The binder covered a patch of strands on a DUF4376 domain-containing protein, along with neighbouring loop and helix residues. This surface offered exposed backbone for hydrogen bonding and nonpolar side chains for packing. All structures and outcomes described here were computed from models of the interface, not measured.

Target: MSSVIDICNMAIFRIGNGTRIDDLEENSQPARICKQFYESSRDFVLRADCDWGFATAFAQLAEVADNPNPDFQYAYAVPNDCMRVRRIVNPGWPQGAIPAGYECYMPELPRIPFRVVNGSSQRLISTSVSPATLEYTLKVTSPELFDPIFVSALAWYLAGEIAGPLAKDAGIASACYAQYKATVLEAAATALNEGTTQYQRESTFITGRGA

Starting nanobody: QVQLQESGGGLVAAGGSLRLSCAASGNVSRIRTSGWYRQAPGKERELVASIDALGRTNYADSVKGRFTISRDNAKNTVYLAMASLKPEDTAVYYCAAANGFLTEYVATPPSLWDYWGQGTQVTVSS

In silico complex, binder last:
Amino acid sequence: MSSVIDICNMAIFRIGNGTRIDDLEENSQPARICKQFYESSRDFVLRADCDWGFATAFAQLAEVADNPNPDFQYAYAVPNDCMRVRRIVNPGWPQGAIPAGYECYMPELPRIPFRVVNGSSQRLISTSVSPATLEYTLKVTSPELFDPIFVSALAWYLAGEIAGPLAKDAGIASACYAQYKATVLEAAATALNEGTTQYQRESTFITGRGA
Amino acid sequence: QVQLQESGGGLVAAGGSLRLSCAASGNVSRIRTSGWYRQAPGKERELVASIDALGRTNYADSVKGRFTISRDNAKNTVYLAMASLKPEDTAVYYCAAANGFLTEYVATPPSLWDYWGQGTQVTVSS
Repeated sequence: MSSVIDICNMAIFRIGNGTRIDDLEENSQPARICKQFYESSRDFVLRADCDWGFATAFAQLAEVADNPNPDFQYAYAVPNDCMRVRRIVNPGWPQGAIPAGYECYMPELPRIPFRVVNGSSQRLISTSVSPATLEYTLKVTSPELFDPIFVSALAWYLAGEIAGPLAKDAGIASACYAQYKATVLEAAATALNEGTTQYQRESTFITGRGA
Repeated sequence: QVQLQESGGGLVAAGGSLRLSCAASGNVSRIRTSGWYRQAPGKERELVASIDALGRTNYADSVKGRFTISRDNAKNTVYLAMASLKPEDTAVYYCAAANGFLTEYVATPPSLWDYWGQGTQVTVSS
């Protein structure tokens, strides 16, 4: 279902073009235009201000010696294929900080401050914790892994990108980008709602029962 | 709400082979990384192998070339094929899974794994 070709054909349809493509390498103008814009569009949407669930990744960061930010004690290399830095994972409250029986009154774990800065040869994350584990958006290129709402957002954004070359109509492009923005806002709201029930003082290794 | 069930452990002679299985049930659609840990008596758990939804695999140096991790998505089952077993491989082997990608920084803390199995004993006799 969610193939590169399917996403491209959704985008072509959304600009009002009845043409379908079977292969990005076929000899047709719609295929050439989609091939030109698909990868940049995918990467742009992955970088959106939305915590795409299908692309959530965690990495224990590799410390670097060259720390250009004096406000923080440590600097770490940003992982390869990181599309968007989300947060430094908080390991939880110290043992015994919350009396037994009061776990339901636990305050939300504090956010660990950090900054993304440019180092001499790579992007860096500066922060005051060591070791640091990063939650981030991974560059996921396999369409079979995409959430349906991400597919829709990508198809709208790609439609906006191809509307100039294929439809030569700035009004169509503007409408497509508006739909893209609405879709990303809906996706971001859904991710926040799912996240509001995940706060816990400590990790739970056995959280489910068999269905 | 994911349950992990290991099977395939047991006693085997040095140089032998075993295949561990880890069947996942429940709400498995969000799992992105699966792996095997082992814990020998008196030692900390160590990551043995991992595989993610992109098919990328990682192995501890001590098992490279001897162990192979694989996944059957239709059965929601992860396998660890262990060959050329050594007495040093004796440990309890735990299956683990996470709802996110755990990337190439292989010393990922055990706390990042969302689900754990109960463990299966592997004993390699000399």

Numbering ran sequentially along each chain, not by an antibody scheme. At the start, Phe101 and Thr103 in the binder's CDR3 loop paired their backbone with the target strand bearing Thr56 and Phe58. In CDR1, Arg32 hydrogen-bonded to the backbone of target Phe54, while CDR2's Ala53 and Leu54 rested on target Leu145. Each mutant was compared with its parent, the best design up to that point.

## Mutant 1

With binder swaps Ala53 to Leu, Gly100 to Leu and Asp114 to Tyr, affinity was estimated to be far lower than the parent's. Ala53 had rested on target Leu145, Gly100 had grazed target Thr56 and Phe58, and Asp114 had lacked a steady partner. The mutant could not be placed reliably, so no single swap could be blamed.

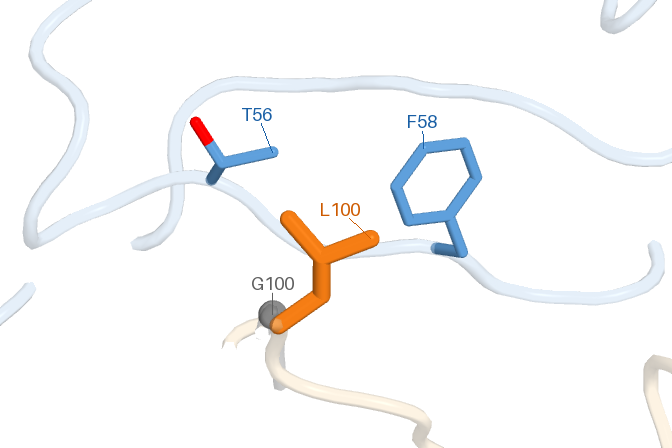
Gly100 to Leu is shown with the old side chain gray, the new one orange, and target Thr56 and Phe58 blue. The close-ups each come from a single predicted structure, whose polar contacts are dashed; only those that persist from model to model count as bonds in the text.

## Mutant 2

Swapping binder Tyr115 to Asn brought no real departure from the parent's predicted affinity. The pose shifted, but neither side chain at this CDR3 position engaged the target steadily. The parent was retained.

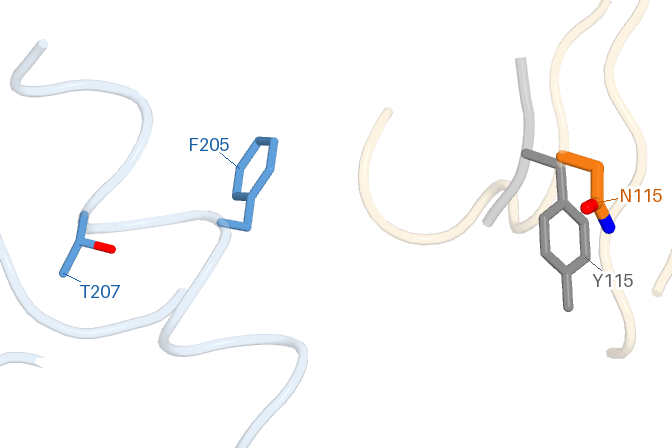
Tyr115 to Asn is shown with target Phe205 and Thr207.

## Mutant 3

Given Thr103 to Asp and Tyr105 to Leu, the binder was expected to surpass its parent in binding, and both swaps were carried forward. Asp103 kept the backbone pairing with target Phe58. It traded threonine's additional hydrogen bond there, and its contacts with target Tyr136, for packing on target Ala59 and a hydrogen bond to the backbone of target Gln60. A carboxylate suits a backbone NH well.

Leu105 lay against Gln60, whereas tyrosine had found no lasting contact. In the shifted pose, binder Arg32 also packed against target Phe54, and binder Val106 against target Phe58 and Ala59. Neither swap could be credited alone.

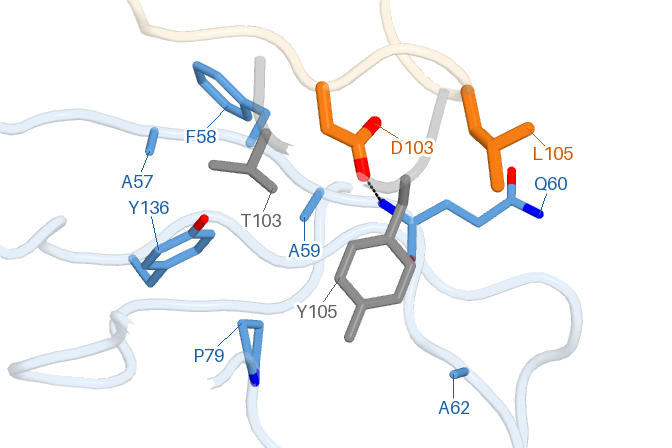
Thr103 to Asp and Tyr105 to Leu are shown with target Phe58, Ala59, Gln60 and Tyr136.

## Mutant 4

The affinity of the binder carrying Phe101 to Tyr, Thr108 to Arg and Leu112 to Met was estimated to be higher, making it the new parent. Like phenylalanine, Tyr101 paired with the backbone of target Thr56 and Phe58 and nestled against target Ala57, Leu138 and Val140. Met112 took over leucine's packing on Phe58, and position 108 still had no steady partner. Binder Ala53 loosened from target Leu145. These contacts did not explain the gain.

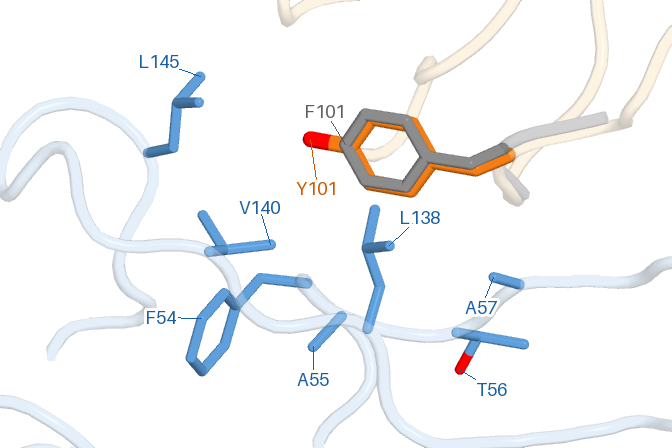
Phe101 to Tyr is shown with target Thr56, Ala57, Leu138 and Val140.

## Mutant 5

Swapping binder Arg32 to Leu brought a steep decline in predicted affinity, and the parent stood. Leucine still packed against target Phe54, but the hydrogen bond to that residue's backbone vanished and the pose moved. Arginine's side chain can donate to a carbonyl and leucine's cannot, so this bond probably helped anchor CDR1.

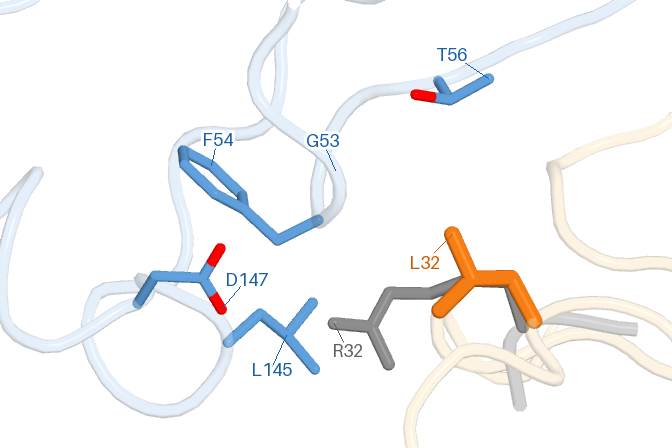
Arg32 to Leu is shown with target Gly53, Phe54 and Asp147.

## Mutant 6

Given Pro109 to Arg, the binder was expected to bind more tightly than its parent, which it replaced. Proline had made no steady contact in the parent, whereas the long, polar arginine reached target Thr133 with a hydrogen bond. Elsewhere, binder Arg30 lost a salt bridge to target Asp147. The gain might have come from the new bond, greater polarity or relief from proline's rigidity.

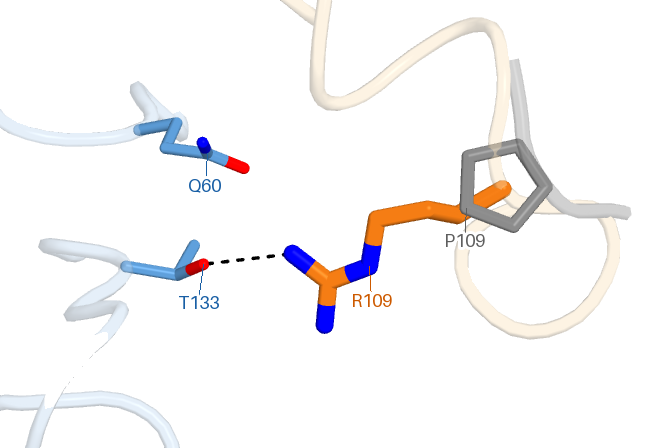
Pro109 to Arg is shown with target Gln60 and Thr133.

## Mutant 7

With binder Ala53 to Leu alone, affinity was estimated to be close to the parent's, and the swap was dropped. Leucine packed against target Leu145, which alanine had only brushed, but binder Tyr101 lost its contact with target Val140. This tolerance hinted that the first mutant's decline involved its other swaps, although the parents differed.

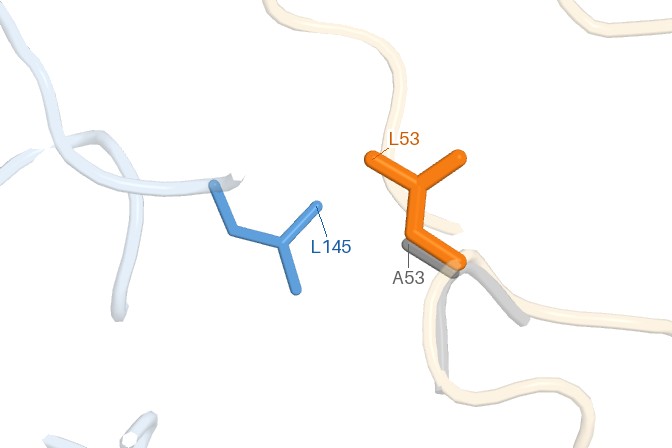
Ala53 to Leu is shown with target Leu145.

## Mutant 8

Swapping binder Arg30 to Ile left predicted affinity essentially unchanged. Arginine's salt bridge to target Glu194 disappeared, and isoleucine formed nothing steady in its place. The bridge apparently contributed little, as is common when water competes for charged groups. The parent kept Arg30.

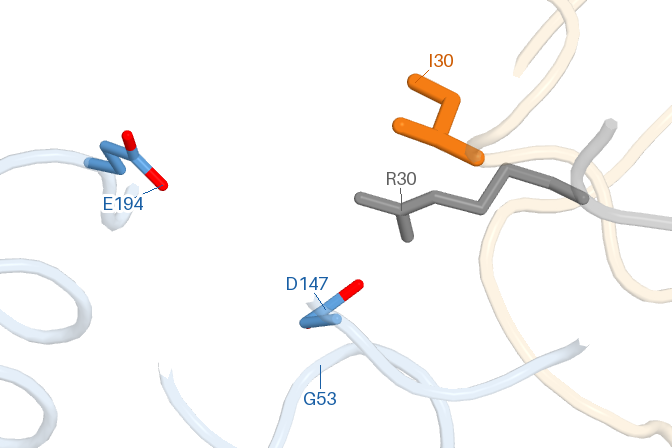
Arg30 to Ile is shown with target Gly53, Asp147 and Glu194.

## Mutant 9

Given Leu102 to Tyr, Asp103 to Leu and Met112 to Phe, the binder was expected to fall far short of its parent in binding and was set aside. Leu102 and Met112 had both leaned on target Phe58, while Asp103 had hydrogen-bonded along the same strand. No dependable pose emerged. Crowding by the new rings and loss of the carboxylate were plausible causes, but could not be separated.

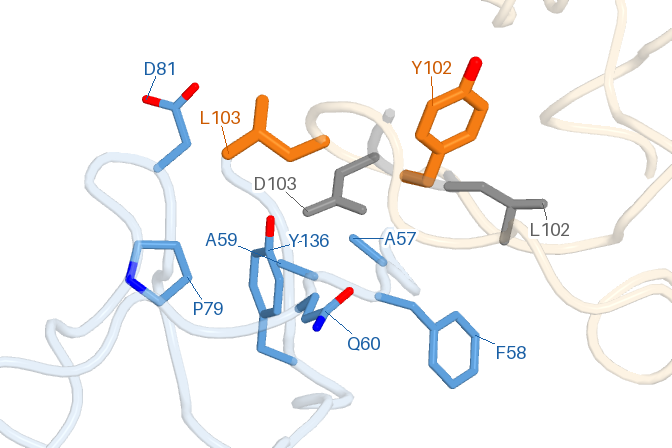
Asp103 to Leu and Leu102 to Tyr are shown with target Phe58, Ala59 and Gln60.

## Mutant 10

The affinity of the binder carrying Leu105 to Phe was estimated to be near the parent's. Both side chains lay against target Gln60, suggesting that the ring added nothing to leucine's packing. Leucine stayed.

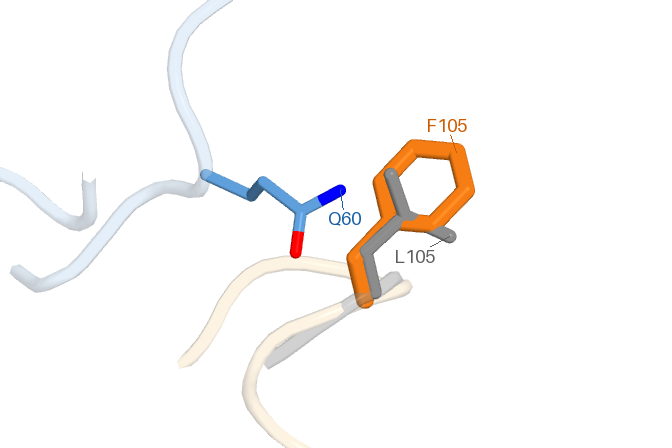
Leu105 to Phe is shown with target Gln60.

## Mutant 11

Swapping binder Asp103 to Tyr brought a decline from the parent's predicted affinity. Tyrosine preserved the contacts with target Phe58 and Ala59, but hydrogen-bonded to target Asp81 instead of the Gln60 backbone. Binder Arg32 gained a bond to the backbone of target Leu145, while binder Tyr101 and Val106 lost their packing on target Val140 and Gln60, respectively. The compact aspartate probably seated CDR3 better, and it was retained.

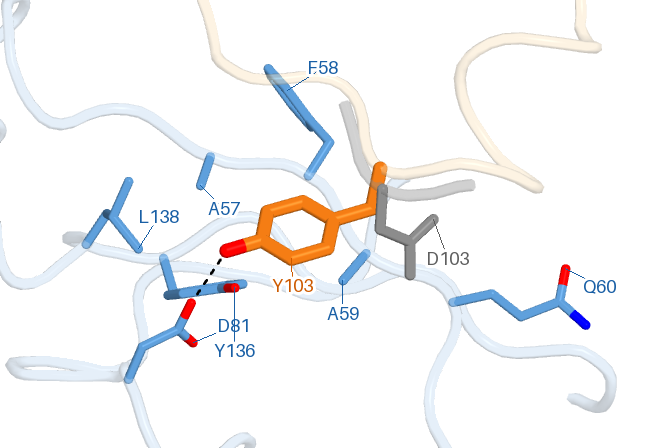
Asp103 to Tyr is shown with target Phe58, Ala59, Gln60 and Asp81.

## Mutant 12

Given Arg109 to Glu, the binder was expected to roughly equal its parent in binding. The charge was reversed and the hydrogen bond to target Thr133 went unreplaced, so neither that bond nor a positive charge seemed essential to the earlier gain over proline. Arginine remained in the parent.

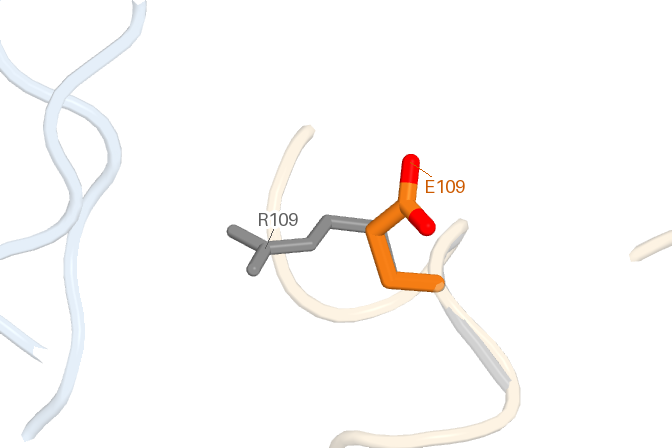
Arg109 to Glu is shown with the old binder laid onto the new pose and no target residue near enough to draw.

## Mutant 13

With the binder reversion Tyr101 to Phe, affinity was estimated to be similar to the parent's, so tyrosine stayed. Both residues made the same contacts. Elsewhere, binder Arg30 picked up target Gly53 and Asp147, and binder Ala53 settled back against target Leu145. The hydroxyl appeared dispensable, suggesting that the fourth mutant owed more to Arg108, Met112 or both.

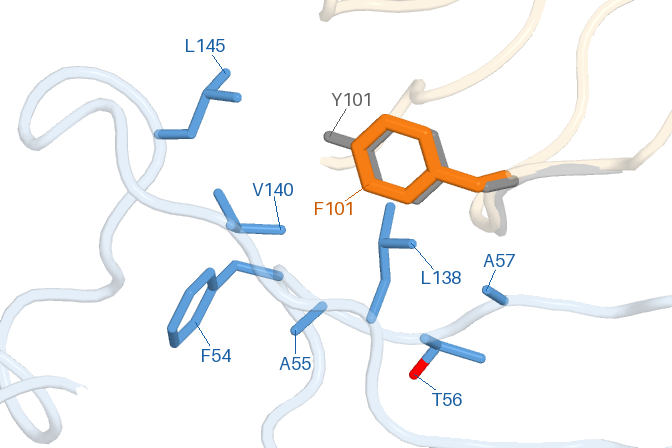
Tyr101 to Phe is shown with target Thr56, Ala57, Leu138 and Val140.

## Mutant 14

Swapping binder Leu54 to Ile, Tyr101 to Asp and Leu105 to Tyr brought a large drop in predicted affinity, and none was kept. Leu54 had skimmed target Leu138 and Leu145, and isoleucine skimmed only the latter. Tyr105 still lay on target Gln60. Asp101 maintained the backbone pairing and its packing on target Ala57 and Leu138, but lost Val140.

As the pose shifted, binder Met112 met target Val89, and binder Arg56 lost its salt bridge to target Asp81. Placing a charge on a nonpolar patch was a likely cost, though that swap was not tested alone.

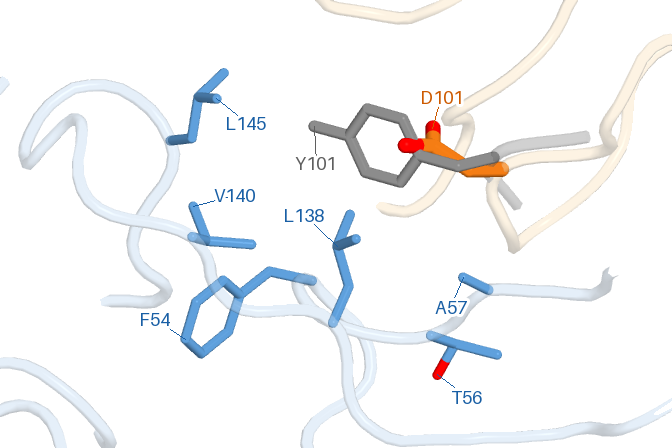
Tyr101 to Asp is shown with target Ala57, Leu138 and Val140.

## Mutant 15

Given Arg109 to Phe, the binder was expected to bind less well than its parent and was discarded. The ring packed against target Pro91 in place of the hydrogen bond to target Thr133. Since glutamate had lost that bond without penalty, a preference for a flexible, polar side chain seemed the better explanation.

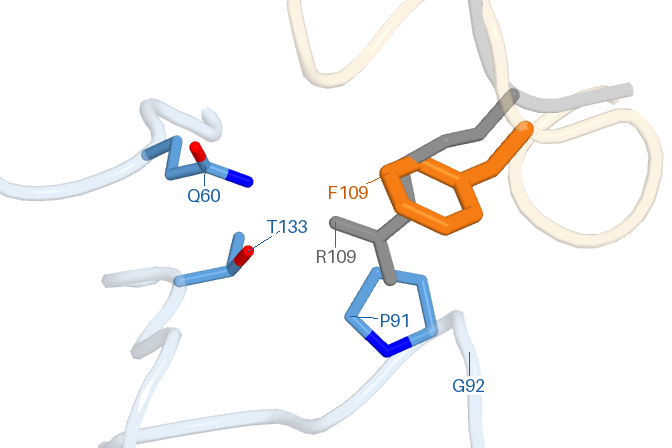
Arg109 to Phe is shown with target Pro91 and Thr133.

## Mutant 16

With binder Gly100 to Lys and Arg109 to Tyr, affinity was estimated to be far below the parent's, and neither swap was adopted. Glycine had lightly touched target Thr56 and Phe58, and arginine had bonded to target Thr133, but the mutant's placement was too uncertain to read. Both mutants that replaced Gly100 behaved this way, hinting that the loop needed its small size or flexibility, though each carried other swaps.

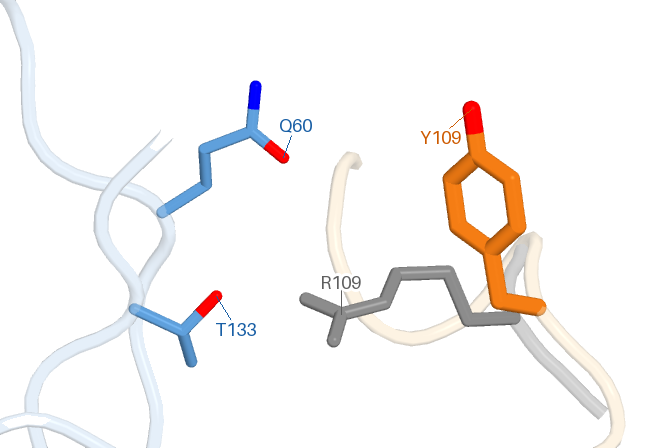
Arg109 to Tyr is shown with target Gln60 and Thr133, the mutant laid onto the parent's pose.

## What the target favored

The best design combined Phe101 to Tyr, Thr103 to Asp, Tyr105 to Leu, Thr108 to Arg, Pro109 to Arg and Leu112 to Met. Its interface was modelled confidently, and it was predicted to bind far better than the starting nanobody.

Final design: QVQLQESGGGLVAAGGSLRLSCAASGNVSRIRTSGWYRQAPGKERELVASIDALGRTNYADSVKGRFTISRDNAKNTVYLAMASLKPEDTAVYYCAAANGYLDELVARRPSMWDYWGQGTQVTVSS

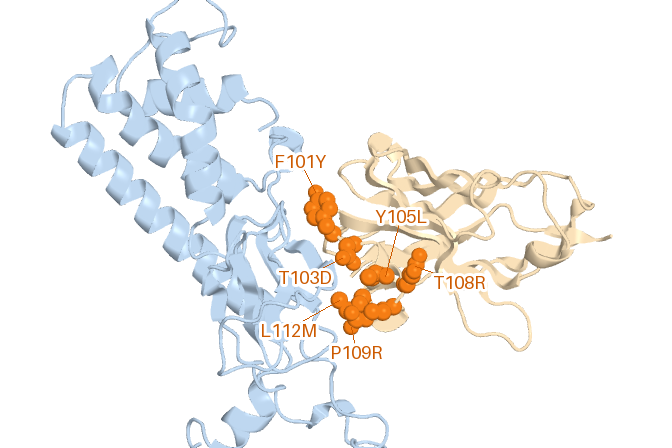
The final complex is shown with the target pale blue, the binder pale orange and the side chains that differ from the start as orange spheres.

The predictions favored a CDR3 that paired its backbone with target Thr56 and Phe58. Binder position 101 suited an aromatic ring against target Ala57, Leu138 and Val140, and position 103 suited aspartate beside the backbone of target Gln60. Nonpolar binder residues at 102, 106 and 112 covered target Phe58, while leucine or phenylalanine served at 105. Binder position 109 did best with a long polar side chain of either charge, and CDR1 appeared to depend on Arg32's bond to target Phe54.

Binder positions 30, 53 and 115 tolerated the swaps tried. The predictions argued against leucine at 32, tyrosine at 103 and phenylalanine at 109. Less certainly, because the swaps came in groups, they also argued against enlarging Gly100, placing a charge at 101 or putting rings at 102 and 112.